# Substitutions in a minibinder against a Sphingomonadales secreted (periplasmic)-like protein

The target is a secreted (periplasmic)-like protein from Sphingomonadales.

Target sequence: MYAGGGSGGVARALSEVDVSAIEGQSGWLVRNALVDRLGAGQHDGGAHYRLDVRLDDRVEGLGQLSNDTITRERRTLRARYQLVDVQSGAIVLDATAGSDAGFDVVNSEYAVIAAEQTALENLSQEIADQIVTRVSLRLREAK

Starting binder sequence: ESIYERIVRKLPPETAAKMAYILYREGGDSDRAQLALTRAAQELLSPLEKRRFWRAIDAYQRQ

This is the structural model for those sequences.
């Protein structure tokens, strides 16, 4: 499921993390990437942790313009997340993740739509990787 | 070919989106199906079809 030969204990702990719903397209993509990496639902013993994530998804113009026209954009995806022990209600991890991607604003609407979608898809994977890595370290430390 | 790939291939993006939204709202065991359907949409839909899919999701969430 995931890269890395973490101990069986960490892998099981990851599968016991329930990811709360996250609003919007970016939220769906990030949540799906998280669920896939954590292995949630593959070991239906109930969740011991809840992972709450809030996202900030922005697109800004970067184009340095010989004629004042925006020719490049940067999509930035940032997350604030908390890992909560379900039984105690304690926040055992509170951290942030972030990534960005640049793309050209070309004179083809189709190409721009595709680039924006690809950027978000890639950023969602990168954010999920950062979050799972950090959660894995925390769960390893909790032993 | 999974059933989710068939759904995405045969039905309008808006219909696939409605199915995905219902599964998402239900949560729990339905999350696996929602994930599979959304992944099929990401892999099989053209950029314009994906835009229709996500715009439909947004509309359903505002209801």
């Amino acid at each position: 499921m995931y890269a890395g030969g973490g101990s069986g204990g960490v892998a099981r702990a990851l599968s016991e993390v329930d990811v709360s719903a996250i609003e919007g397209q970016s939220g769906w993509l990030v949540r799906n990437a998280l669920v896939d990496r954590l292995g949630a639902g593959q070991h239906d013993g109930g969740a011991h942790y809840r992972l709450d994530v809030r996202l900030d998804d922005r697109v800004e113009g970067l184009g340095q313009l010989s004629n004042d026209t925006i020719t490049r954009e940067r999509r930035t995806l940032r997350a604030r997340y908390q890992l909560v022990d379900v039984q105690s209600g304690a926040i055992v991890l509170d951290a942030t993740a972030g990534s960005d991607a640049g793309f050209d604003v070309v004179n083809s609407e189709y190409a721009v739509i595709a680039a924006e979608q690809t950027a978000l898809e890639n950023l969602s994977q990168e954010i999920a990787d950062q979050i799972v890595t950090r959660v894995s370290l925390r769960l390893r430390e909790a032993k | 070919e999974s059933i989710y790939e068939r759904i995405v291939r045969k039905l309008p993006p808006e219909t696939a989106a409605k199915m995905a939204y219902i599964l998402y709202r239900e949560g729990g065991d339905s999350d696996r199906a929602q994930l599979a359907l959304t992944r099929a949409a990401q892999e099989l839909l053209s950029p314009l079809e994906k835009r229709r899919f996500w715009r439909a999701i947004d509309a359903y969430q505002r209801q």

All structures here are computer models, and every effect on binding is predicted from them rather than measured.

## Trial 1: tyrosine 24 to phenylalanine, leucine 35 to valine

In the starting design, the first template, Tyr24 in helix 2 rests against the target's Ala21 and Trp28 and hydrogen-bonds to its Ile22 backbone. Leu35 in helix 3 meets the target's Asn32 and Val35.

With the template as the baseline, the pair raises predicted affinity, and the variant becomes the new template. Phe24 gives up the hydrogen bond, keeps the other contacts and reaches the target's Arg31, while the smaller valine keeps leucine's partners. The ring may settle better without its hydroxyl, but neither substitution can be credited alone.

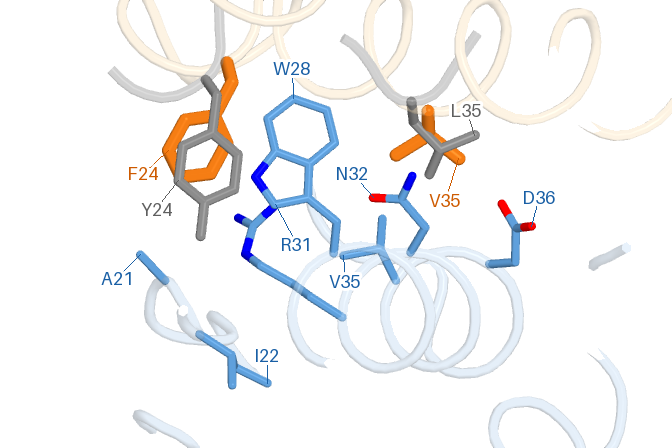
Tyrosine 24 to phenylalanine and leucine 35 to valine near the target's Trp28, Arg31, Asn32 and Val35, with old side chains gray, new ones orange and target residues blue. In every panel, a dashed line is a polar contact in that particular model; a bond that most other predictions lack is treated as absent in the text.

## Trial 2: aspartate 31 to serine, glutamine 34 to histidine

In binder helix 3, Asp31 forms a salt bridge with the target's Arg31. Gln34 lies against the target's Trp28 and hydrogen-bonds to its Asn32.

The predicted effect on binding, judged against the template, is a large reduction. The variant cannot be placed reliably on the target, so its contacts are unknown. Removing a charge and reshaping a hydrogen-bonding side chain could each contribute.

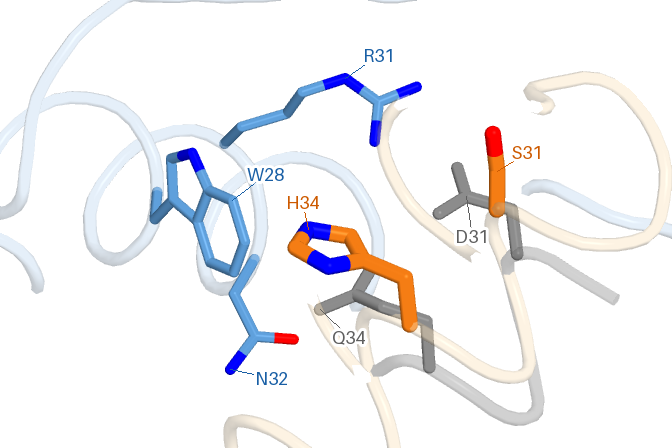
Aspartate 31 to serine and glutamine 34 to histidine, with the target's Trp28, Arg31 and Asn32.

## Trial 3: alanine 16 to leucine

Ala16, in binder helix 2, has no consistent contact with the target.

With leucine here, the variant is predicted to outperform the template, and it takes over that role. Leu16 makes no lasting contact either, so the interface does not explain the gain. A larger hydrophobic side chain might steady the binder's own fold.

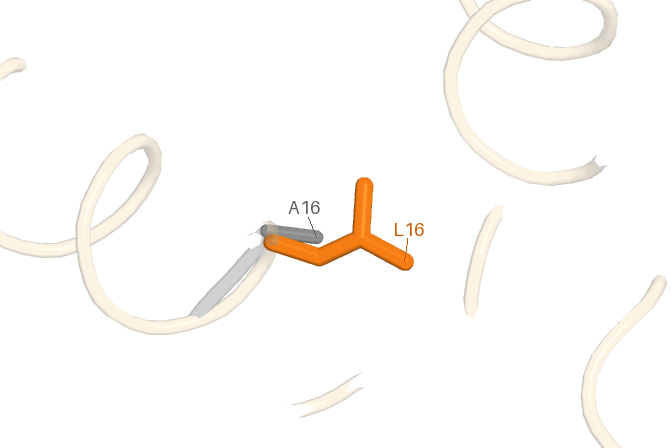
Alanine 16 to leucine, with no target residue near enough to draw.

## Trial 4: aspartate 31 to glutamine

The binder's Asp31 pairs its negative charge with the target's Arg31.

For predicted binding, glutamine is very harmful, and the template stays. Gln31 still touches the arginine but, being neutral, cannot form a salt bridge. This suggests that the charge matters more than contact alone.

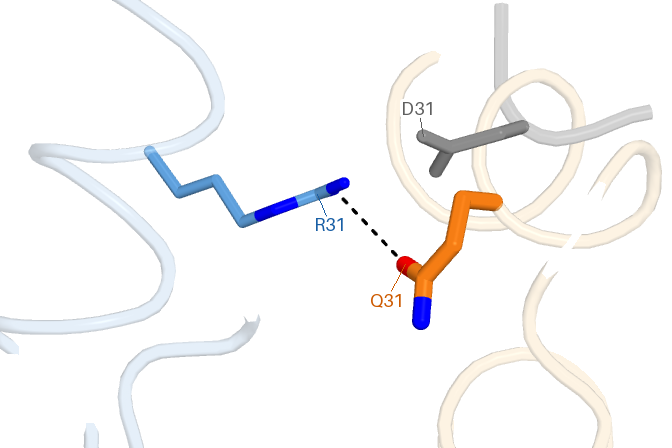
Aspartate 31 to glutamine, beside the target's Arg31.

## Trial 5: isoleucine 57 to arginine

Ile57, in binder helix 4, sits against the target's Trp28.

The substitution is expected to weaken binding greatly and is dropped. Modelling finds no dependable arrangement of the complex. Arginine can stack on tryptophan in other settings, but here a long, charged side chain is probably a poor replacement for a compact hydrophobic one.

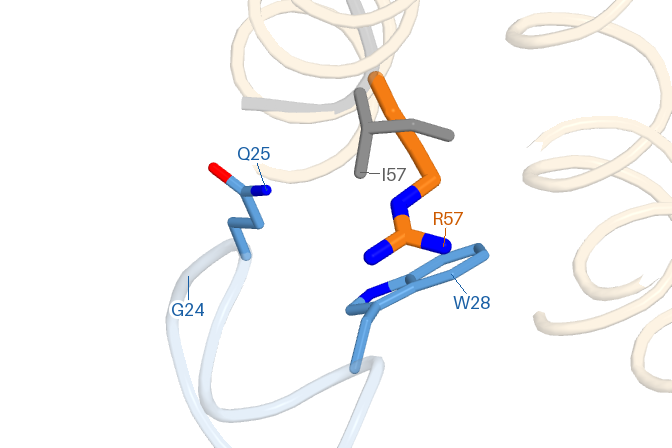
Isoleucine 57 to arginine, with the variant laid onto the template's pose near the target's Gly24, Gln25 and Trp28.

## Trial 6: alanine 20 to phenylalanine

Ala20, in binder helix 2, presents its methyl group to the target's Trp28.

On the predictions, phenylalanine is a heavy loss for binding, and alanine stays. Phe20 still meets Trp28, but its surroundings shift. The binder's Thr38 gains hydrogen bonds to the target's Trp28 and Asn32, and the binder's Val35 reaches the target's Asp36. Meanwhile, the binder's Phe24 loses the target's Arg31, and Gln34 loses its hydrogen bond to Asn32. The ring seems too bulky, forcing a rearrangement that the new contacts do not repay.

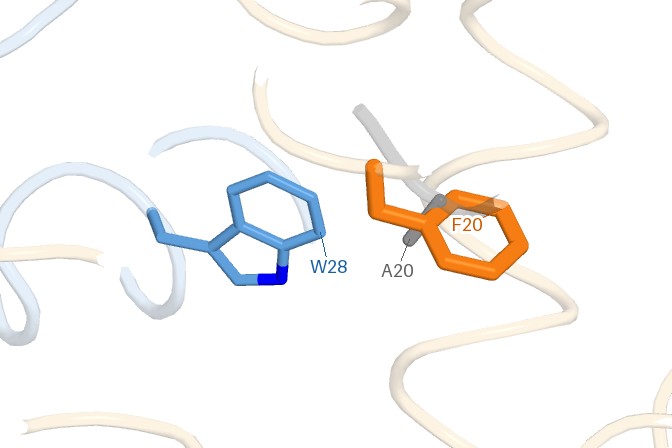
Alanine 20 to phenylalanine, beside the target's Trp28.

## Trial 7: glutamine 34 to methionine

The binder's Gln34 both touches the target's Trp28 and hydrogen-bonds to its Asn32.

Relative to the template, methionine sharply lowers predicted affinity and is not kept. Met34 holds the tryptophan contact but loses the hydrogen bond, and the binder's Phe24 parts from the target's Arg31. As the two side chains are similar in size, the missing amide is the likely cause.

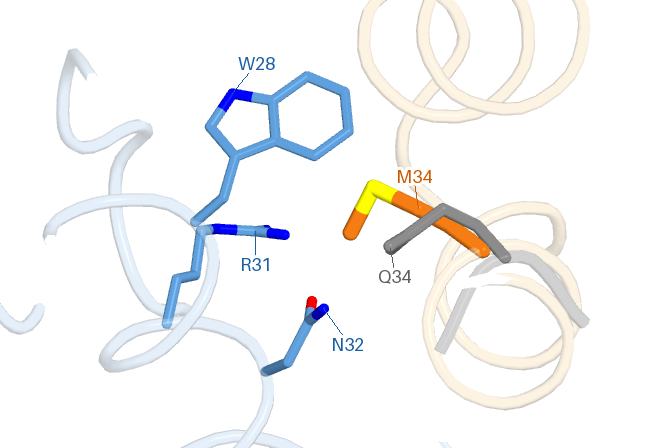
Glutamine 34 to methionine, with the target's Trp28, Arg31 and Asn32.

## Trial 8: isoleucine 57 to tyrosine

The binder's Ile57 offers a branched, nonpolar surface to the target's Trp28.

The computed effect of tyrosine is a steep fall in binding, so the template is unchanged. Tyr57 still touches Trp28, and the binder's Asp31 gains a contact with the target's Val35. The contacts do not explain the drop, although tyrosine, like arginine, may be too long for the space.

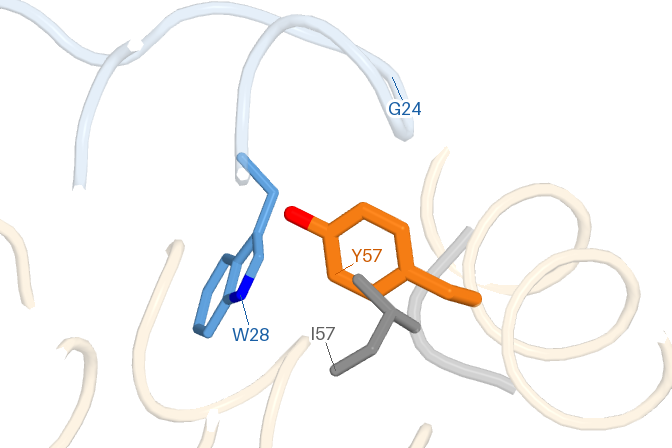
Isoleucine 57 to tyrosine, near the target's Gly24 and Trp28.

## Trial 9: lysine 50 to glutamate

Lys50, in binder helix 4, runs alongside the target's Gln117 and forms a salt bridge with its Glu121.

Against this variant, the template is predicted to remain by far the better binder. Glu50 keeps the Gln117 contact but loses the salt bridge, and the binder's Gln42 comes away from the target's Leu29. Reversing the charge probably turns attraction to Glu121 into repulsion.

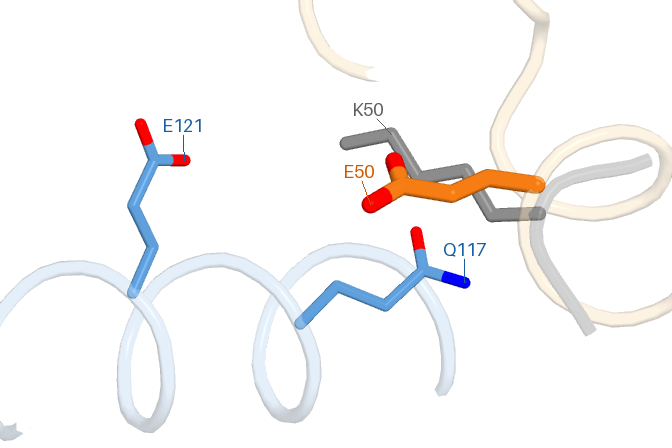
Lysine 50 to glutamate, with the target's Gln117 and Glu121.

## Trial 10: alanine 20 to phenylalanine, glutamine 34 to histidine

The binder's Ala20 and Gln34 approach the target's Trp28 from helices 2 and 3, and Gln34 also hydrogen-bonds to the target's Asn32.

In the prediction, the pair is highly detrimental to binding, and neither substitution is carried forward. No trustworthy model of the complex emerges. Added rings may crowd the tryptophan, but Phe20 is already costly alone, so histidine's share remains unknown.

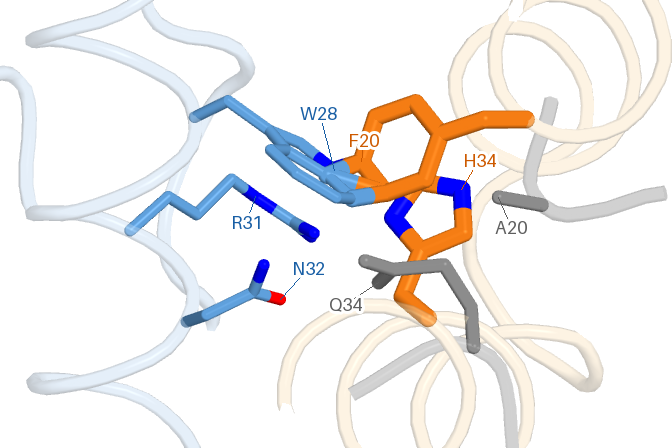
Alanine 20 to phenylalanine and glutamine 34 to histidine, around the target's Trp28, Arg31 and Asn32.

## Trial 11: glutamine 61 to glutamate

In the template, Gln61, near the end of binder helix 4, hydrogen-bonds to the backbone of the target's Gly24.

Glutamate is expected to improve binding, and this variant becomes the template. Glu61 keeps the backbone hydrogen bond, adds one to the target's Trp28 and touches its Glu23. The binder's Tyr21 also comes against Trp28. A carboxylate is a good acceptor for backbone and indole NH groups, which plausibly outweighs the cost of lying near another acidic residue.

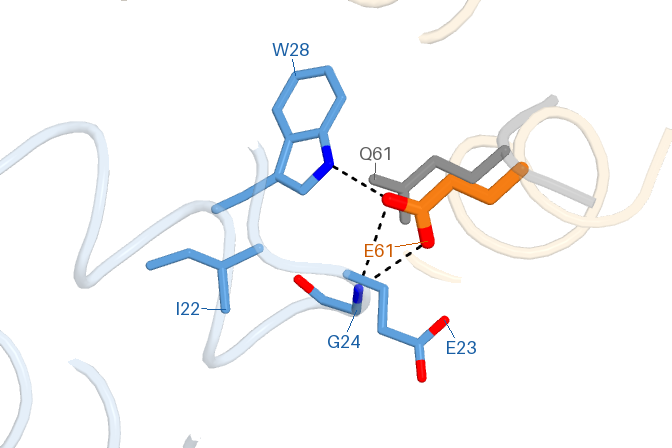
Glutamine 61 to glutamate, with the target's Ile22, Glu23, Gly24 and Trp28.

## Trial 12: aspartate 31 to serine

The binder's Asp31 still holds its salt bridge to the target's Arg31, and this time serine replaces it with no accompanying substitution.

As modelled, this is a major loss for binding, and aspartate stays. Ser31 only grazes the arginine, and the binder's Phe24 loses touch with it. The binder's Arg51 picks up a contact with the target's Ile113 without making up the difference. Both short serine and longer glutamine fare badly here, which points to the charge they lack.

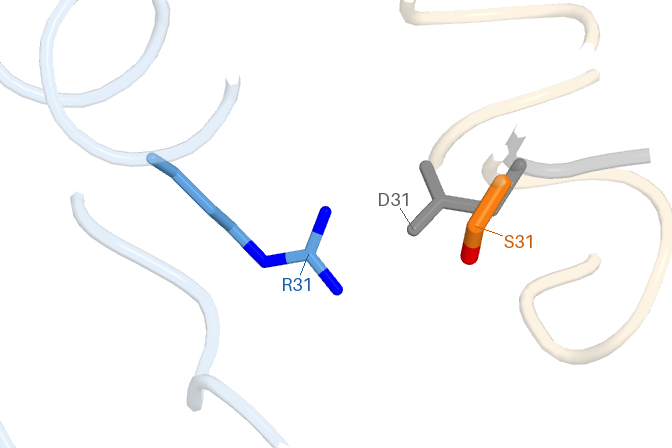
Aspartate 31 to serine, beside the target's Arg31.

## Trial 13: isoleucine 57 to tryptophan

The binder's Ile57 flanks the target's Trp28, which its Tyr21 and Gln34 also touch.

Taking the template as the baseline, tryptophan lowers predicted affinity by a wide margin and is dropped. Trp57 keeps its own contact with Trp28, but Tyr21 and Gln34 lose theirs. Every replacement tried here is larger than isoleucine, so excess bulk is a reasonable common explanation.

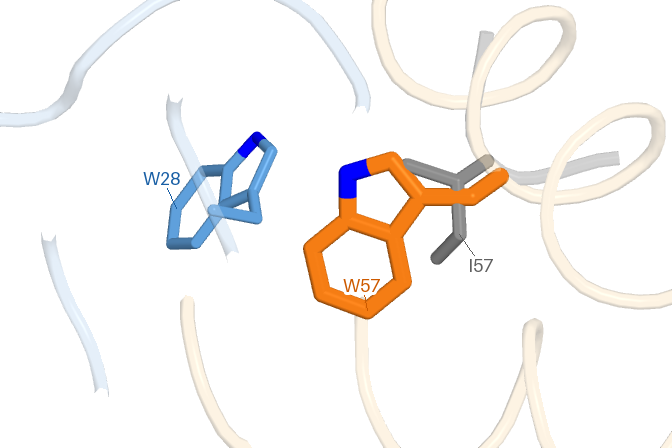
Isoleucine 57 to tryptophan, beside the target's Trp28.

## Trial 14: phenylalanine 24 to histidine

The binder's Phe24 lies against the target's Ala21, Trp28 and Arg31.

The predicted effect of histidine, judged against the template, is about neutral, and phenylalanine is retained. His24 loses Ala21 but stays against Trp28 and Arg31. A flat ring meeting those residues may matter more than strong hydrophobicity.

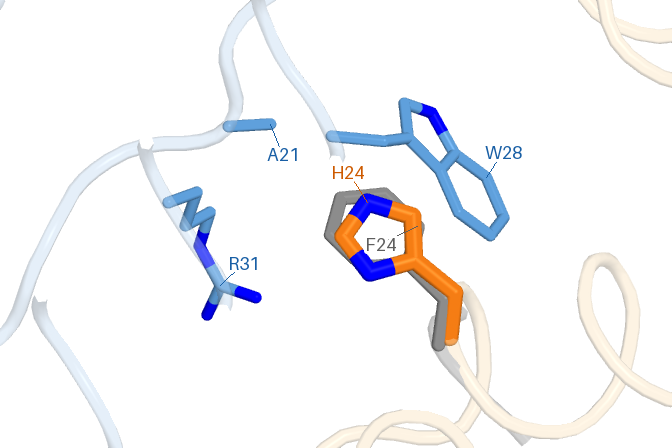
Phenylalanine 24 to histidine, with the target's Ala21, Trp28 and Arg31.

## Trial 15: proline 47 to glutamine

Pro47, at the start of binder helix 4, nestles against the target's Tyr110 and Ala114, and its backbone hydrogen-bonds to the target's Gln117.

With glutamine in place, the variant is predicted to fall far behind the template, which stands. Gln47 touches Ala114 and Gln117 and hydrogen-bonds to the target's Thr118, but the Tyr110 contact and the backbone hydrogen bond disappear. The binder's Glu61 also loses the target's Glu23. Proline's rigid ring probably both fits against the tyrosine and sets the start of the helix, which a flexible side chain does less well.

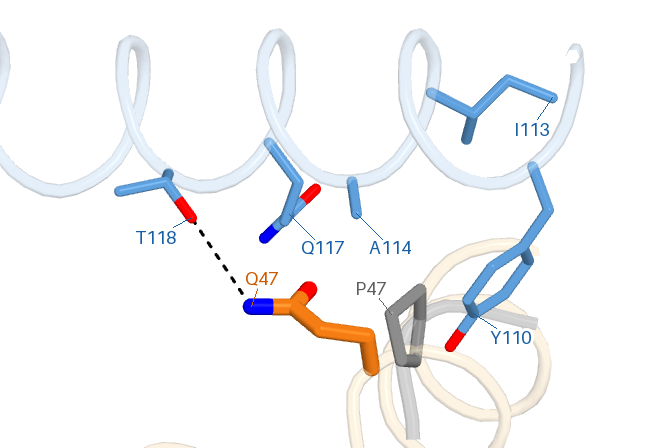
Proline 47 to glutamine, near the target's Tyr110, Ala114, Gln117 and Thr118.

## Trial 16: tryptophan 54 to valine

Trp54, in binder helix 4, spans the target's Gln25, Trp28 and Leu29.

For computed binding, valine is severely damaging and is not adopted. The variant's position on the target is too uncertain to assign contacts. Valine probably cannot cover the same surface as the broad indole ring, leaving a gap at the heart of the interface.

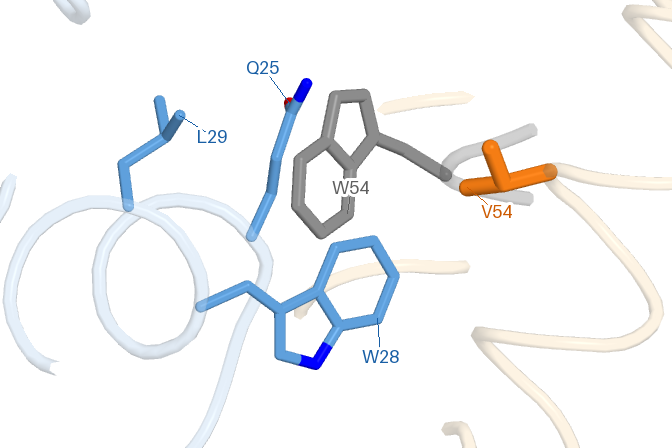
Tryptophan 54 to valine, with the target's Gln25, Trp28 and Leu29.

## Trial 17: aspartate 29 to glutamine

Asp29, in binder helix 3, only brushes the target's Gly41.

Glutamine is expected to leave binding much as it is, and the template is kept. Gln29 makes the same marginal contact. Unlike Asp31, this aspartate has no salt bridge to the target, which may be why its charge is dispensable.

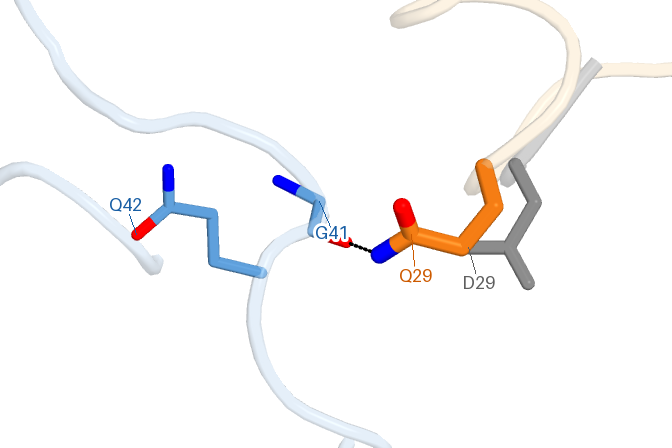
Aspartate 29 to glutamine, near the target's Gly41 and Gln42.

## The final design

The best design comes from trial 11 and carries tyrosine 24 to phenylalanine, leucine 35 to valine, alanine 16 to leucine and glutamine 61 to glutamate. It is predicted to bind far better than the starting design, and its interface is modelled with confidence.

Final binder sequence: ESIYERIVRKLPPETLAKMAYILFREGGDSDRAQVALTRAAQELLSPLEKRRFWRAIDAYERQ

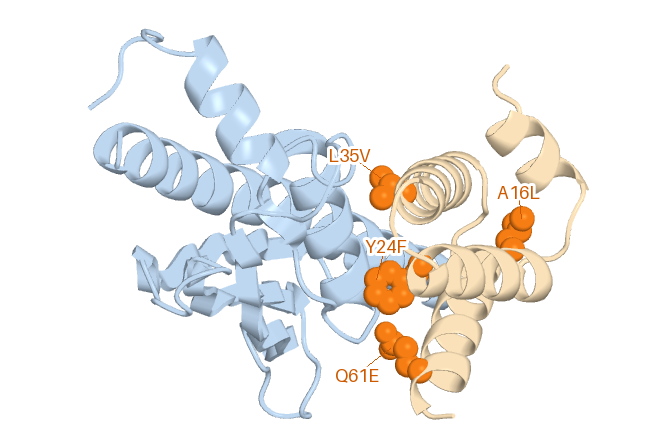
The whole final complex, with the target pale blue, the binder pale orange and the side chains that differ from the start as orange spheres.

## What this target wants from a binder

The predictions favor a close fit around the target's Trp28. On the binder, that means a broad tryptophan at 54, a compact hydrophobe such as isoleucine at 57, a small residue at 20, and phenylalanine or histidine at 24. Larger side chains at 20 and 57 are best avoided, as is shrinking 54.

They also favor matched polar partners: binder Asp31 for target Arg31, binder Gln34 for target Asn32, and binder Glu61 for the target's Gly24 backbone and Trp28. Along the target helix bearing Tyr110, Gln117 and Glu121, they favor the binder's rigid Pro47 and positive Lys50. The salt bridge from binder Arg39 to target Asp36 and the contact from binder Leu48 to target Tyr110 appear in both the starting and final models but are untested.

Away from the main contacts, the predictions prefer leucine to alanine at binder position 16 and accept either aspartate or glutamine at 29. They disfavor neutralizing Asp31, reversing the charge of Lys50 or removing the amide of Gln34, even when the replacement still touches the target.